Designing a minibinder for a Hydrocarboniphaga thioredoxin domain-containing protein

Target sequence, possibly one domain of the protein: MALAAMSASAHAVSVGEPAPQLEAQDQSGAWQRLDSFKGKVVYIDFWASWCAPCRRSMPALDRLRTQWSNDLIVVGVNVDSEKPDALAFLKKTPVKFPIVFDPEGSWASRFDAPGMPTGYLIDRDGIVRHVNVGYQPSELSELEDLIKKAVEGRS

Starting binder, 65 residues: MSEYFKASKESPDPRDVREMARAVRRFRRALRRGASKRELRRLFREIERLAREYGFTVNVAALYR

This is the structural model for those sequences.
């Protein structure tokens, strides 16, 4: 796996920039590679079992995945230090999108995700179009509109 | 501590905030002195336990910085 080129002193992933590469195995052992999703809209959700708002946000994302099943890929990036804690959470809050495990926080660091949940909406060309920090149920309709725009390719 | 963690609820108990701040300080100190992955994992587990019990969110990126 090649390292990304040198970056300037930028810290957080900014809207309008290419998403960092993500390559990891999901809960089934299948490799998830962000650059293989070109042509699809992608939503990357950073979450943890200790994240109470994630109990609400993850089912909402699973419904969006279902609504946009032909055009939207959702990937959950779990940052728990212990995989069994993440698996227990998923047993109580099942979702059908792939979950990749990041117990050393390397993906969270590359995205500079500031807390849980944090989501990154990535358009069909791999460009970050929105960063969603935290979860407020009132903001779900805005996220739905952004997904629709990204799917339609008109941003 | 606001850099590393934040309450999900309004008005967290100050005792809970202090306990979390101590756990974060222990992790950060260990990281700076080059502690083993096993020790860092153990200290991070304590942060996770407190986040779960007291309703904090944790900035994992900042913890490892």
């Amino acid at each position: 796996m090649a390292l990304a080129a040198m970056s300037a002193s930028a810290h957080a992933v900014s809207v309008g920039e290419p998403a960092p590469q993500l390559e990891a195995q999901d809960q089934s052992g299948a490799w998830q590679r962000l650059d293989s999703f070109k042509g699809k809209v992608v939503y990357i959700d950073f979450w943890a079992s200790w994240c109470a708002p994630c109990r609400r946000s993850m089912p909402a994302l699973d419904r969006l995945r279902t609504q946009w099943s032909n055009d939207l890929i959702v990937v959950g990036v779990n940052v728990d230090s212990e995989k069994p804690d993440a698996l227990a959470f998923l047993k109580k809050t099942p979702v059908k999108f792939p979950i990749v495990f990041d117990p050393e926080g390397s993906w969270a660091s590359r995205f500079d995700a500031p807390g849980m949940p944090t989501g990154y909406l990535i358009d069909r060309d791999g460009i970050v179009r929105h960063v969603n920090v935290g979860y407020q149920p009132s903001e779900l309709s805005e996220l739905e509109d952004l997904i629709k725009k990204a799917v339609e390719g008109r941003s | 501590m606001s850099e590393y963690f934040k309450a999900s609820k309004e008005s967290p108990d100050p005792r809970d905030v202090r306990e979390m701040a101590r756990a974060v300080r222990r992790f950060r100190r260990a990281l700076r002195r080059g502690a083993s992955k096993r020790e860092l994992r153990r200290l991070f587990r304590e942060i996770e336990r407190l986040a779960r019990e007291y309703g904090f969110t944790v900035n994992v990126a900042a913890l490892y910085r």

The site on the target consists mostly of loops: S49 to C51, V79 to E82, P103 and E104, and D112 to M116. Helices contribute A52, P53, D85, A108 and S109. It offers exposed nonpolar groups alongside several acidic side chains.

All structures and binding outcomes here come from a prediction model, not from experiment. Each design is made from and compared with the template, the best design so far, beginning with the starting binder. Edited positions always belong to the binder.

Design 1. Problem: E48, in helix 2, packs against and hydrogen-bonds to target W50 and S81, close to the like charge of target D80. What does E to D at position 48 do? Solution: The calculation strongly disfavors it, and no reliable pose emerges. Aspartate keeps the charge but is one carbon shorter, so reach probably matters.

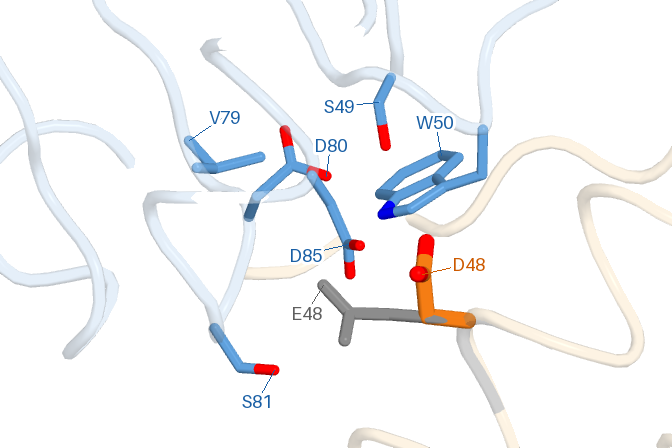
E to D at position 48, overlaid on the template's pose near target W50, D80 and S81, with the old side chain gray, the new one orange and target residues blue. Each close-up shows one of several predicted models, with close polar atoms joined by dashes; the text follows the consensus of the predictions, so the two can differ.

Design 2. Problem: S8, in a loop, makes no consistent contact with the target. How does S to F at position 8 fare? Solution: It is strongly favored and becomes the template. F8 rests on target P53. Aromatic rings pack well against proline, so the edit likely adds a nonpolar anchor beyond serine's reach.

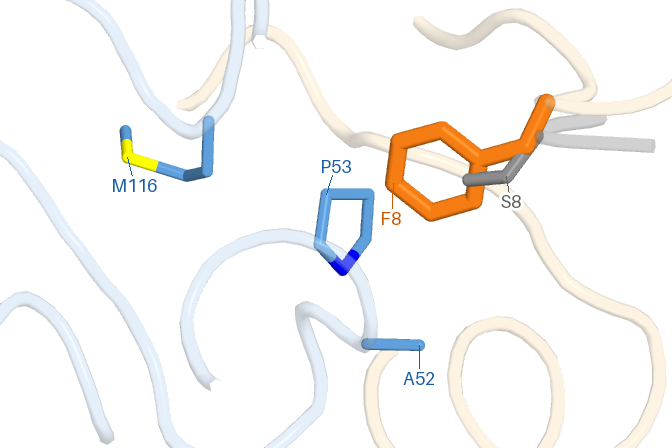
S to F at position 8, with target A52, P53 and M116.

Design 3. Problem: F8 covers target P53, T57 in strand 2 hydrogen-bonds to the backbone of target M116, and V60 in helix 3 touches target V79. What follows from F to D at position 8, T to S at 57 and V to L at 60? Solution: The set is heavily disfavored, with no dependable placement. Trading a ring for a charge beside proline is a plausible cause, though no edit is tested alone.

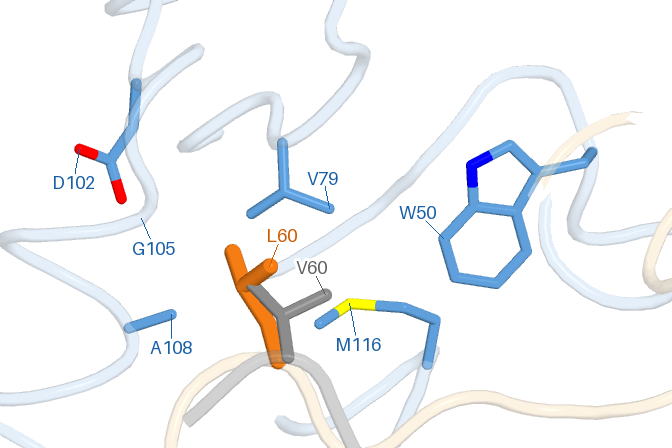
V to L at position 60, overlaid on the template's pose near target W50, V79 and M116.

Design 4. Problem: F8 meets target P53, T57 bonds to the target's M116 backbone, and the terminal R65 forms a salt bridge with target D112. What about F to A at position 8, T to V at 57 and R to G at 65? Solution: The calculation disfavors this by a wide margin and cannot place the binder confidently. A ring, a hydroxyl and a positive charge vanish together, and any could matter.

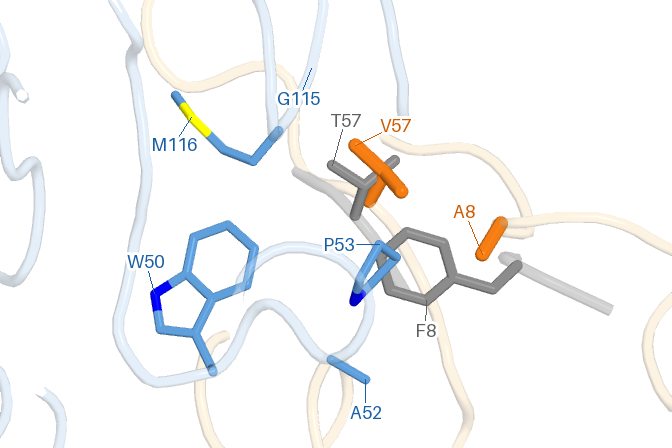
T to V at position 57 and F to A at 8, with target P53, G115 and M116.

Design 5. Problem: In helix 3, V60, A61 and Y64 lie against target V79, D112 and E104, respectively. How does the helix take V to Y at position 60, A to F at 61 and Y to H at 64? Solution: The design is strongly disfavored and its pose uncertain. Two large rings replacing small side chains may crowd the interface.

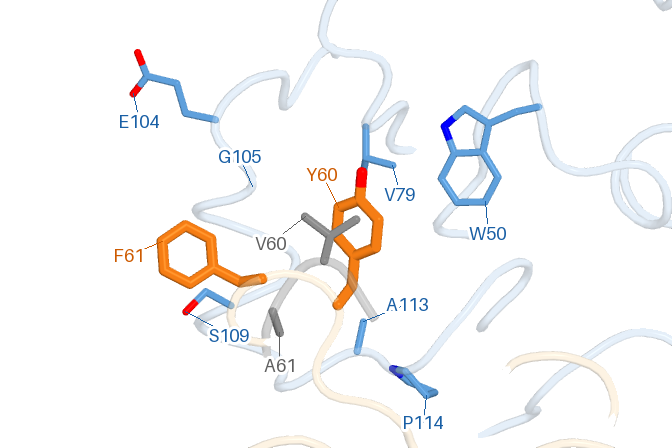
V to Y at position 60 and A to F at 61, with target V79, S109 and P114.

Design 6. Problem: F8 touches target P53. In helix 2, R41 and R45 form salt bridges with target E82, and R41 also bonds to the target's S81 backbone. What comes of F to M at position 8 and R to Y at both 41 and 45? Solution: The result is sharply disfavored, without a trustworthy pose. Tyrosine cannot balance the target's acid, which may explain it, although the ring at 8 is lost too.

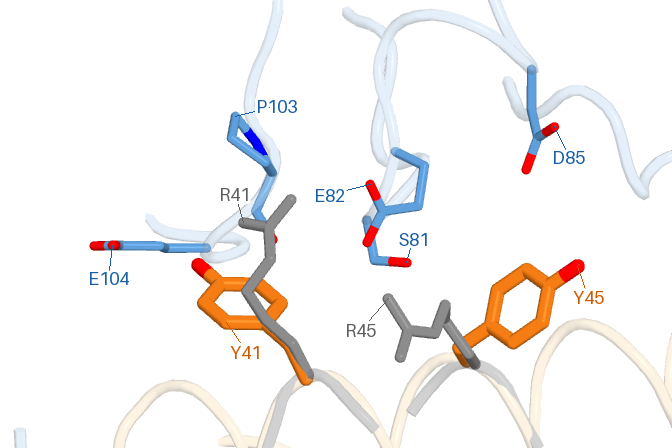
R to Y at positions 41 and 45, overlaid on the template's pose near target S81 and E82.

Design 7. Problem: F44, in helix 2, lies on target S81, R45 pairs with target E82, and Y64 leans on target E104. How do F to T at position 44, R to N at 45 and Y to E at 64 compare? Solution: They are strongly disfavored, and the binder's position is unresolved. Removing a positive charge and adding a negative one probably suits this acidic surface poorly.

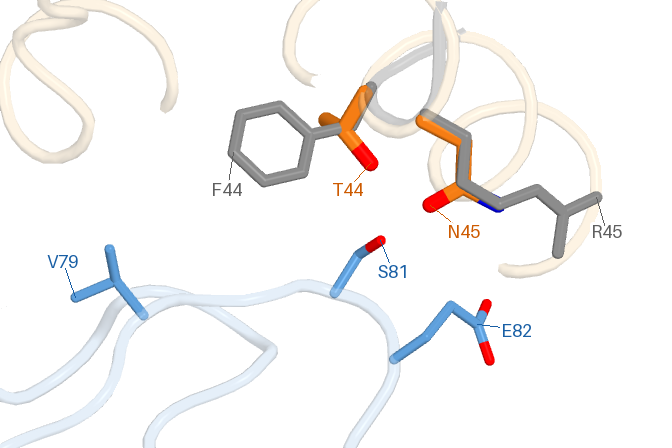
R to N at position 45 and F to T at 44, overlaid on the template's pose near target S81 and E82.

Design 8. Problem: F44 contacts target S81, V58 in strand 2 contacts target W50, and V60 contacts target V79. What is the effect of F to R at position 44, V to A at 58 and V to L at 60? Solution: The calculation favors the set, and all three edits enter the template. R44 still touches target S81 and adds hydrogen bonds to the backbone of target V79 and P103. A58 and L60 keep their predecessors' partners. Elsewhere, binder R52 gains a salt bridge with target D85, while E48 loses its hydrogen bond to target W50. Arginine's long reach toward backbone carbonyls may help, but the credit cannot be divided. L60 also appeared in design 3, so it is evidently tolerable in some settings.

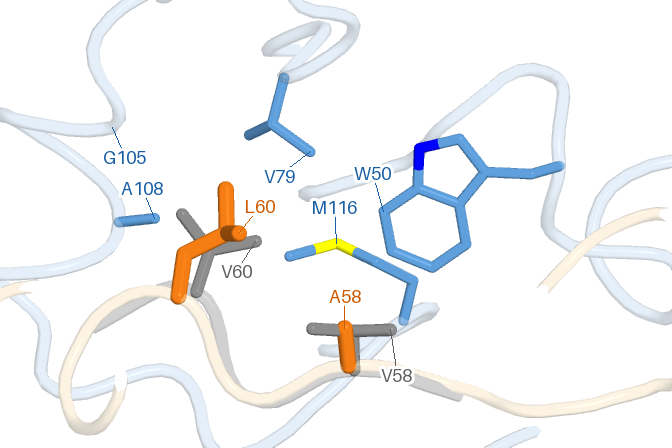
V to L at position 60 and V to A at 58, with target W50, V79 and M116.

Design 9. Problem: E48 now packs against target W50, D80 and S81, hydrogen-bonding to the side chain and backbone of S81. What does E to D at position 48 do in this template? Solution: It is again strongly disfavored. D48 bonds to target W50 and S81, but the pose shifts and its packing on target D80 and S81 is lost, while the like charges stay close. The shorter side chain may reach its partners only by displacing the binder.

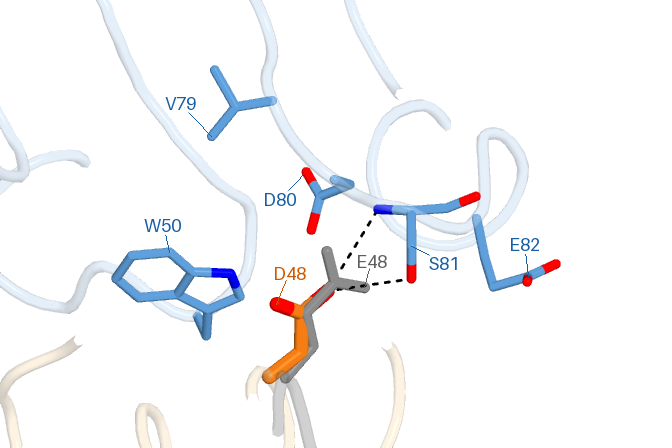
E to D at position 48, with target W50, D80 and S81.

Design 10. Problem: P14, in helix 1, has no lasting target contact. How does P to E at position 14 fare? Solution: The calculation is essentially indifferent, and the template stands. E14 also finds no partner, presumably because it lies away from the interface.

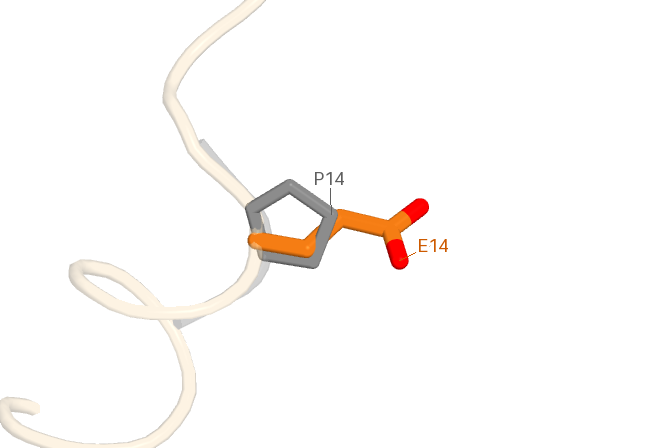
P to E at position 14, with no target residue near enough to draw.

Design 11. Problem: Binder A51, in helix 2, touches target W50, A61 touches target S109 and D112, and Y64 touches target E104. What results from A to Q at position 51, A to E at 61 and Y to M at 64? Solution: This is heavily disfavored, leaving no credible pose. Both alanines may occupy tight spaces, and E61 would put an acid beside target D112.

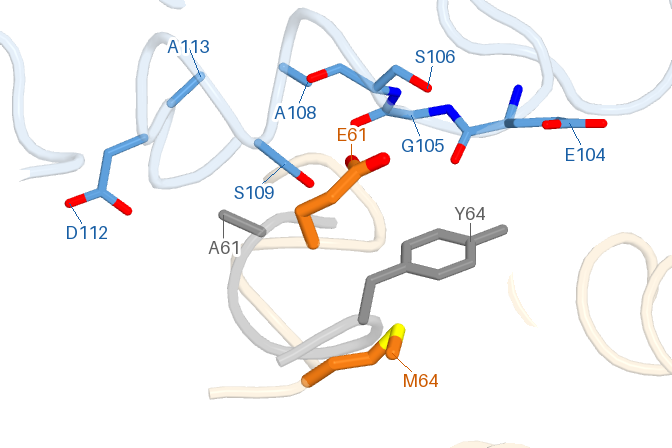
A to E at position 61 and Y to M at 64, overlaid on the template's pose near target E104, S109 and D112.

Design 12. Problem: K37, in helix 2, forms a salt bridge with target E104, R44 bonds to the target backbone at V79 and P103, and binder A51 meets target W50. What about K to L at position 37, R to N at 44 and A to S at 51? Solution: The calculation strongly disfavors them, and the placement is unreliable. Leucine cannot pair with an acid, and asparagine probably falls short of those backbone groups.

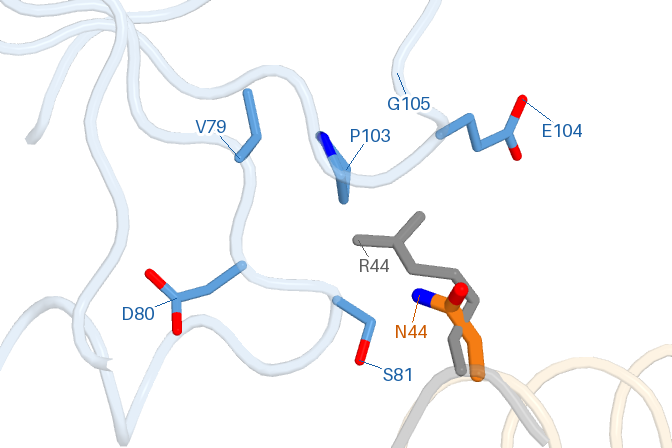
R to N at position 44, overlaid on the template's pose near target V79, S81 and P103.

Design 13. Problem: N59, in the loop before helix 3, rests against target P114. What does N to L at position 59 do? Solution: It is strongly disfavored, with no settled pose. The contact alone does not explain this, since leucine can also pack on proline. Asparagine may help shape the binder's loop.

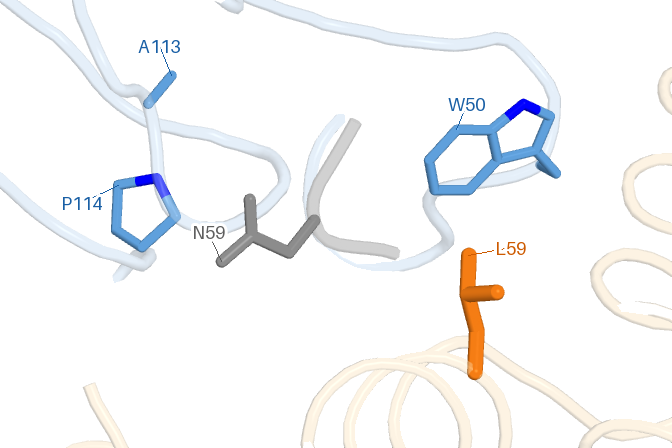
N to L at position 59, overlaid on the template's pose near target A113 and P114.

Design 14. Problem: F8 now covers target C51 and P53, E48 engages target W50, D80 and S81, and N59 touches target P114. How do F to Y at position 8, E to N at 48 and N to E at 59 fare? Solution: Together they are sharply disfavored and yield no convincing pose. Edits at 48 and 59 have each been costly alone, so tyrosine at 8 cannot be judged.

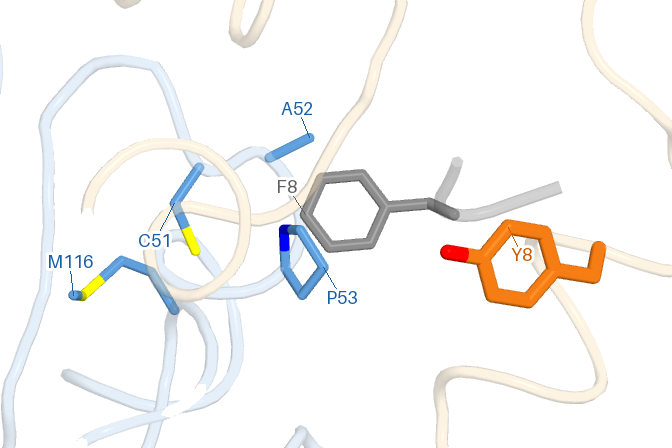
F to Y at position 8, overlaid on the template's pose near target C51 and P53.

Design 15. Problem: F8 lies across target C51 and P53. What follows from F to N at position 8? Solution: The calculation disfavors it by a large margin. N8 only grazes target A52. Binder T57, N59 and Y64 lose their contacts with target M116, P114 and E104, although R41 and R52 gain some around target S81, S49 and D85. The ring therefore seems to steady distant parts of the interface too.

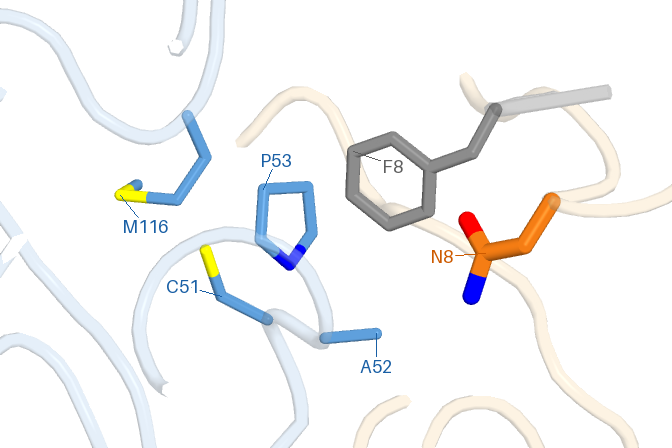
F to N at position 8, with target C51, A52 and P53.

Design 16. Problem: E48 bonds to target S81, F56 in strand 2 just brushes target W50, and R65 pairs with target D112. What comes of E to V at position 48, F to L at 56 and R to L at 65? Solution: The design is heavily disfavored and its pose doubtful. Nonpolar side chains at 48 and 65 cannot supply those polar contacts, which likely outweighs any relief from repulsion with target D80.

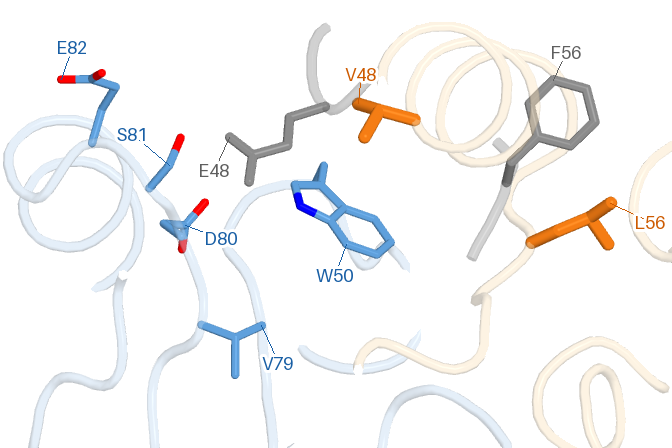
E to V at position 48 and F to L at 56, with target W50, D80 and S81.

Design 17. Problem: N59 sits against target P114. How does N to D at position 59 compare? Solution: It is strongly disfavored, and no dependable pose is found. Aspartate has almost the same shape but carries a charge. With design 13, this suggests that the position needs a neutral polar amide.

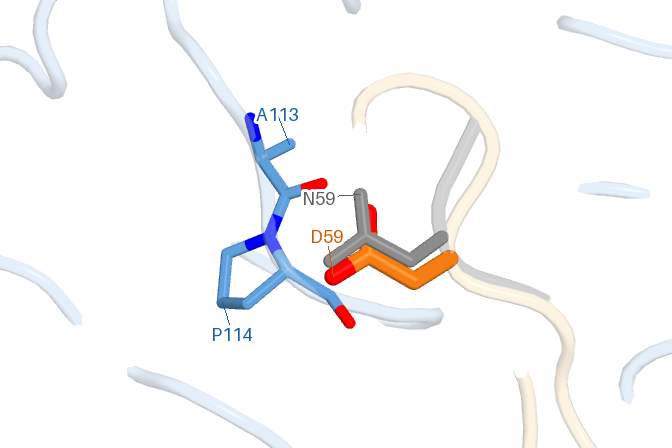
N to D at position 59, with target A113 and P114.

Design 18. Problem: F8 contacts target C51 and P53, R41 pairs with target E82, and binder A51 abuts target W50. What is the effect of F to Q at position 8, R to H at 41 and A to W at 51? Solution: The calculation strongly disfavors the set and leaves the placement uncertain. The lost ring, weakened charge pairing and added bulk could each contribute.

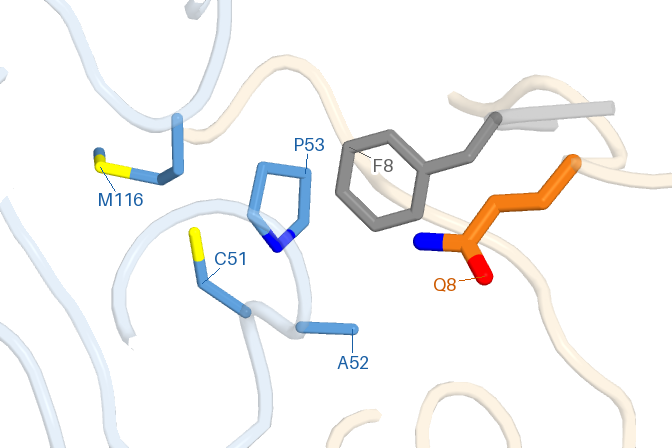
F to Q at position 8, with target C51, P53 and M116.

Design 19. Problem: R45 pairs with target E82, and A58 touches target W50. Binder R52, in helix 2, bonds to target S49, lies along W50 and pairs with D85. What about R to V at position 45, R to L at 52 and A to Q at 58? Solution: These are heavily disfavored, with no reliable pose. Two salt bridges become impossible, and glutamine may crowd target W50.

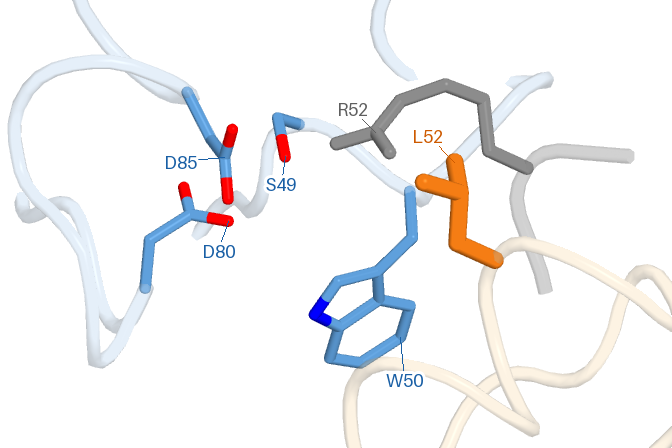
R to L at position 52, with target S49, W50 and D85.

The best design overall is design 8, which carries F8, R44, A58 and L60. The calculation strongly favors it over the starting binder and predicts its interface with confidence.

Final sequence: MSEYFKAFKESPDPRDVREMARAVRRFRRALRRGASKRELRRLRREIERLAREYGFTANLAALYR

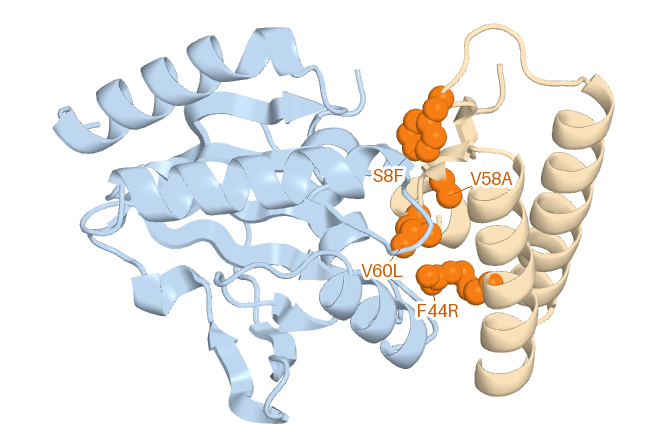
The final complex, with the target pale blue, the binder pale orange and side chains that differ from the start as orange spheres.

What does this target want from a binder? The clearest predicted preferences come from single edits. Position 8 favors phenylalanine, over target C51 and P53, rather than a small polar residue. Position 48 favors glutamate's full reach toward target W50 and S81, despite nearby D80. Position 59 favors asparagine beside target P114.

Evidence from grouped edits is less specific. The predictions favor keeping long, positive binder side chains opposite the target's acids: K37 at E104, R41 and R45 at E82, R52 at D85 and R65 at D112. The favored design also has R44 bonding to the target backbone, small alanines at 51 and 58 against target W50, and A61 against target S109 and D112. Binder T57, L60 and Y64 complete the interface at target M116, V79 and E104.

The predictions argue against removing the ring at 8, shortening E48 or putting leucine or aspartate at 59. More tentatively, they discourage stripping positive charge, adding acids to helix 3 or enlarging the interface alanines.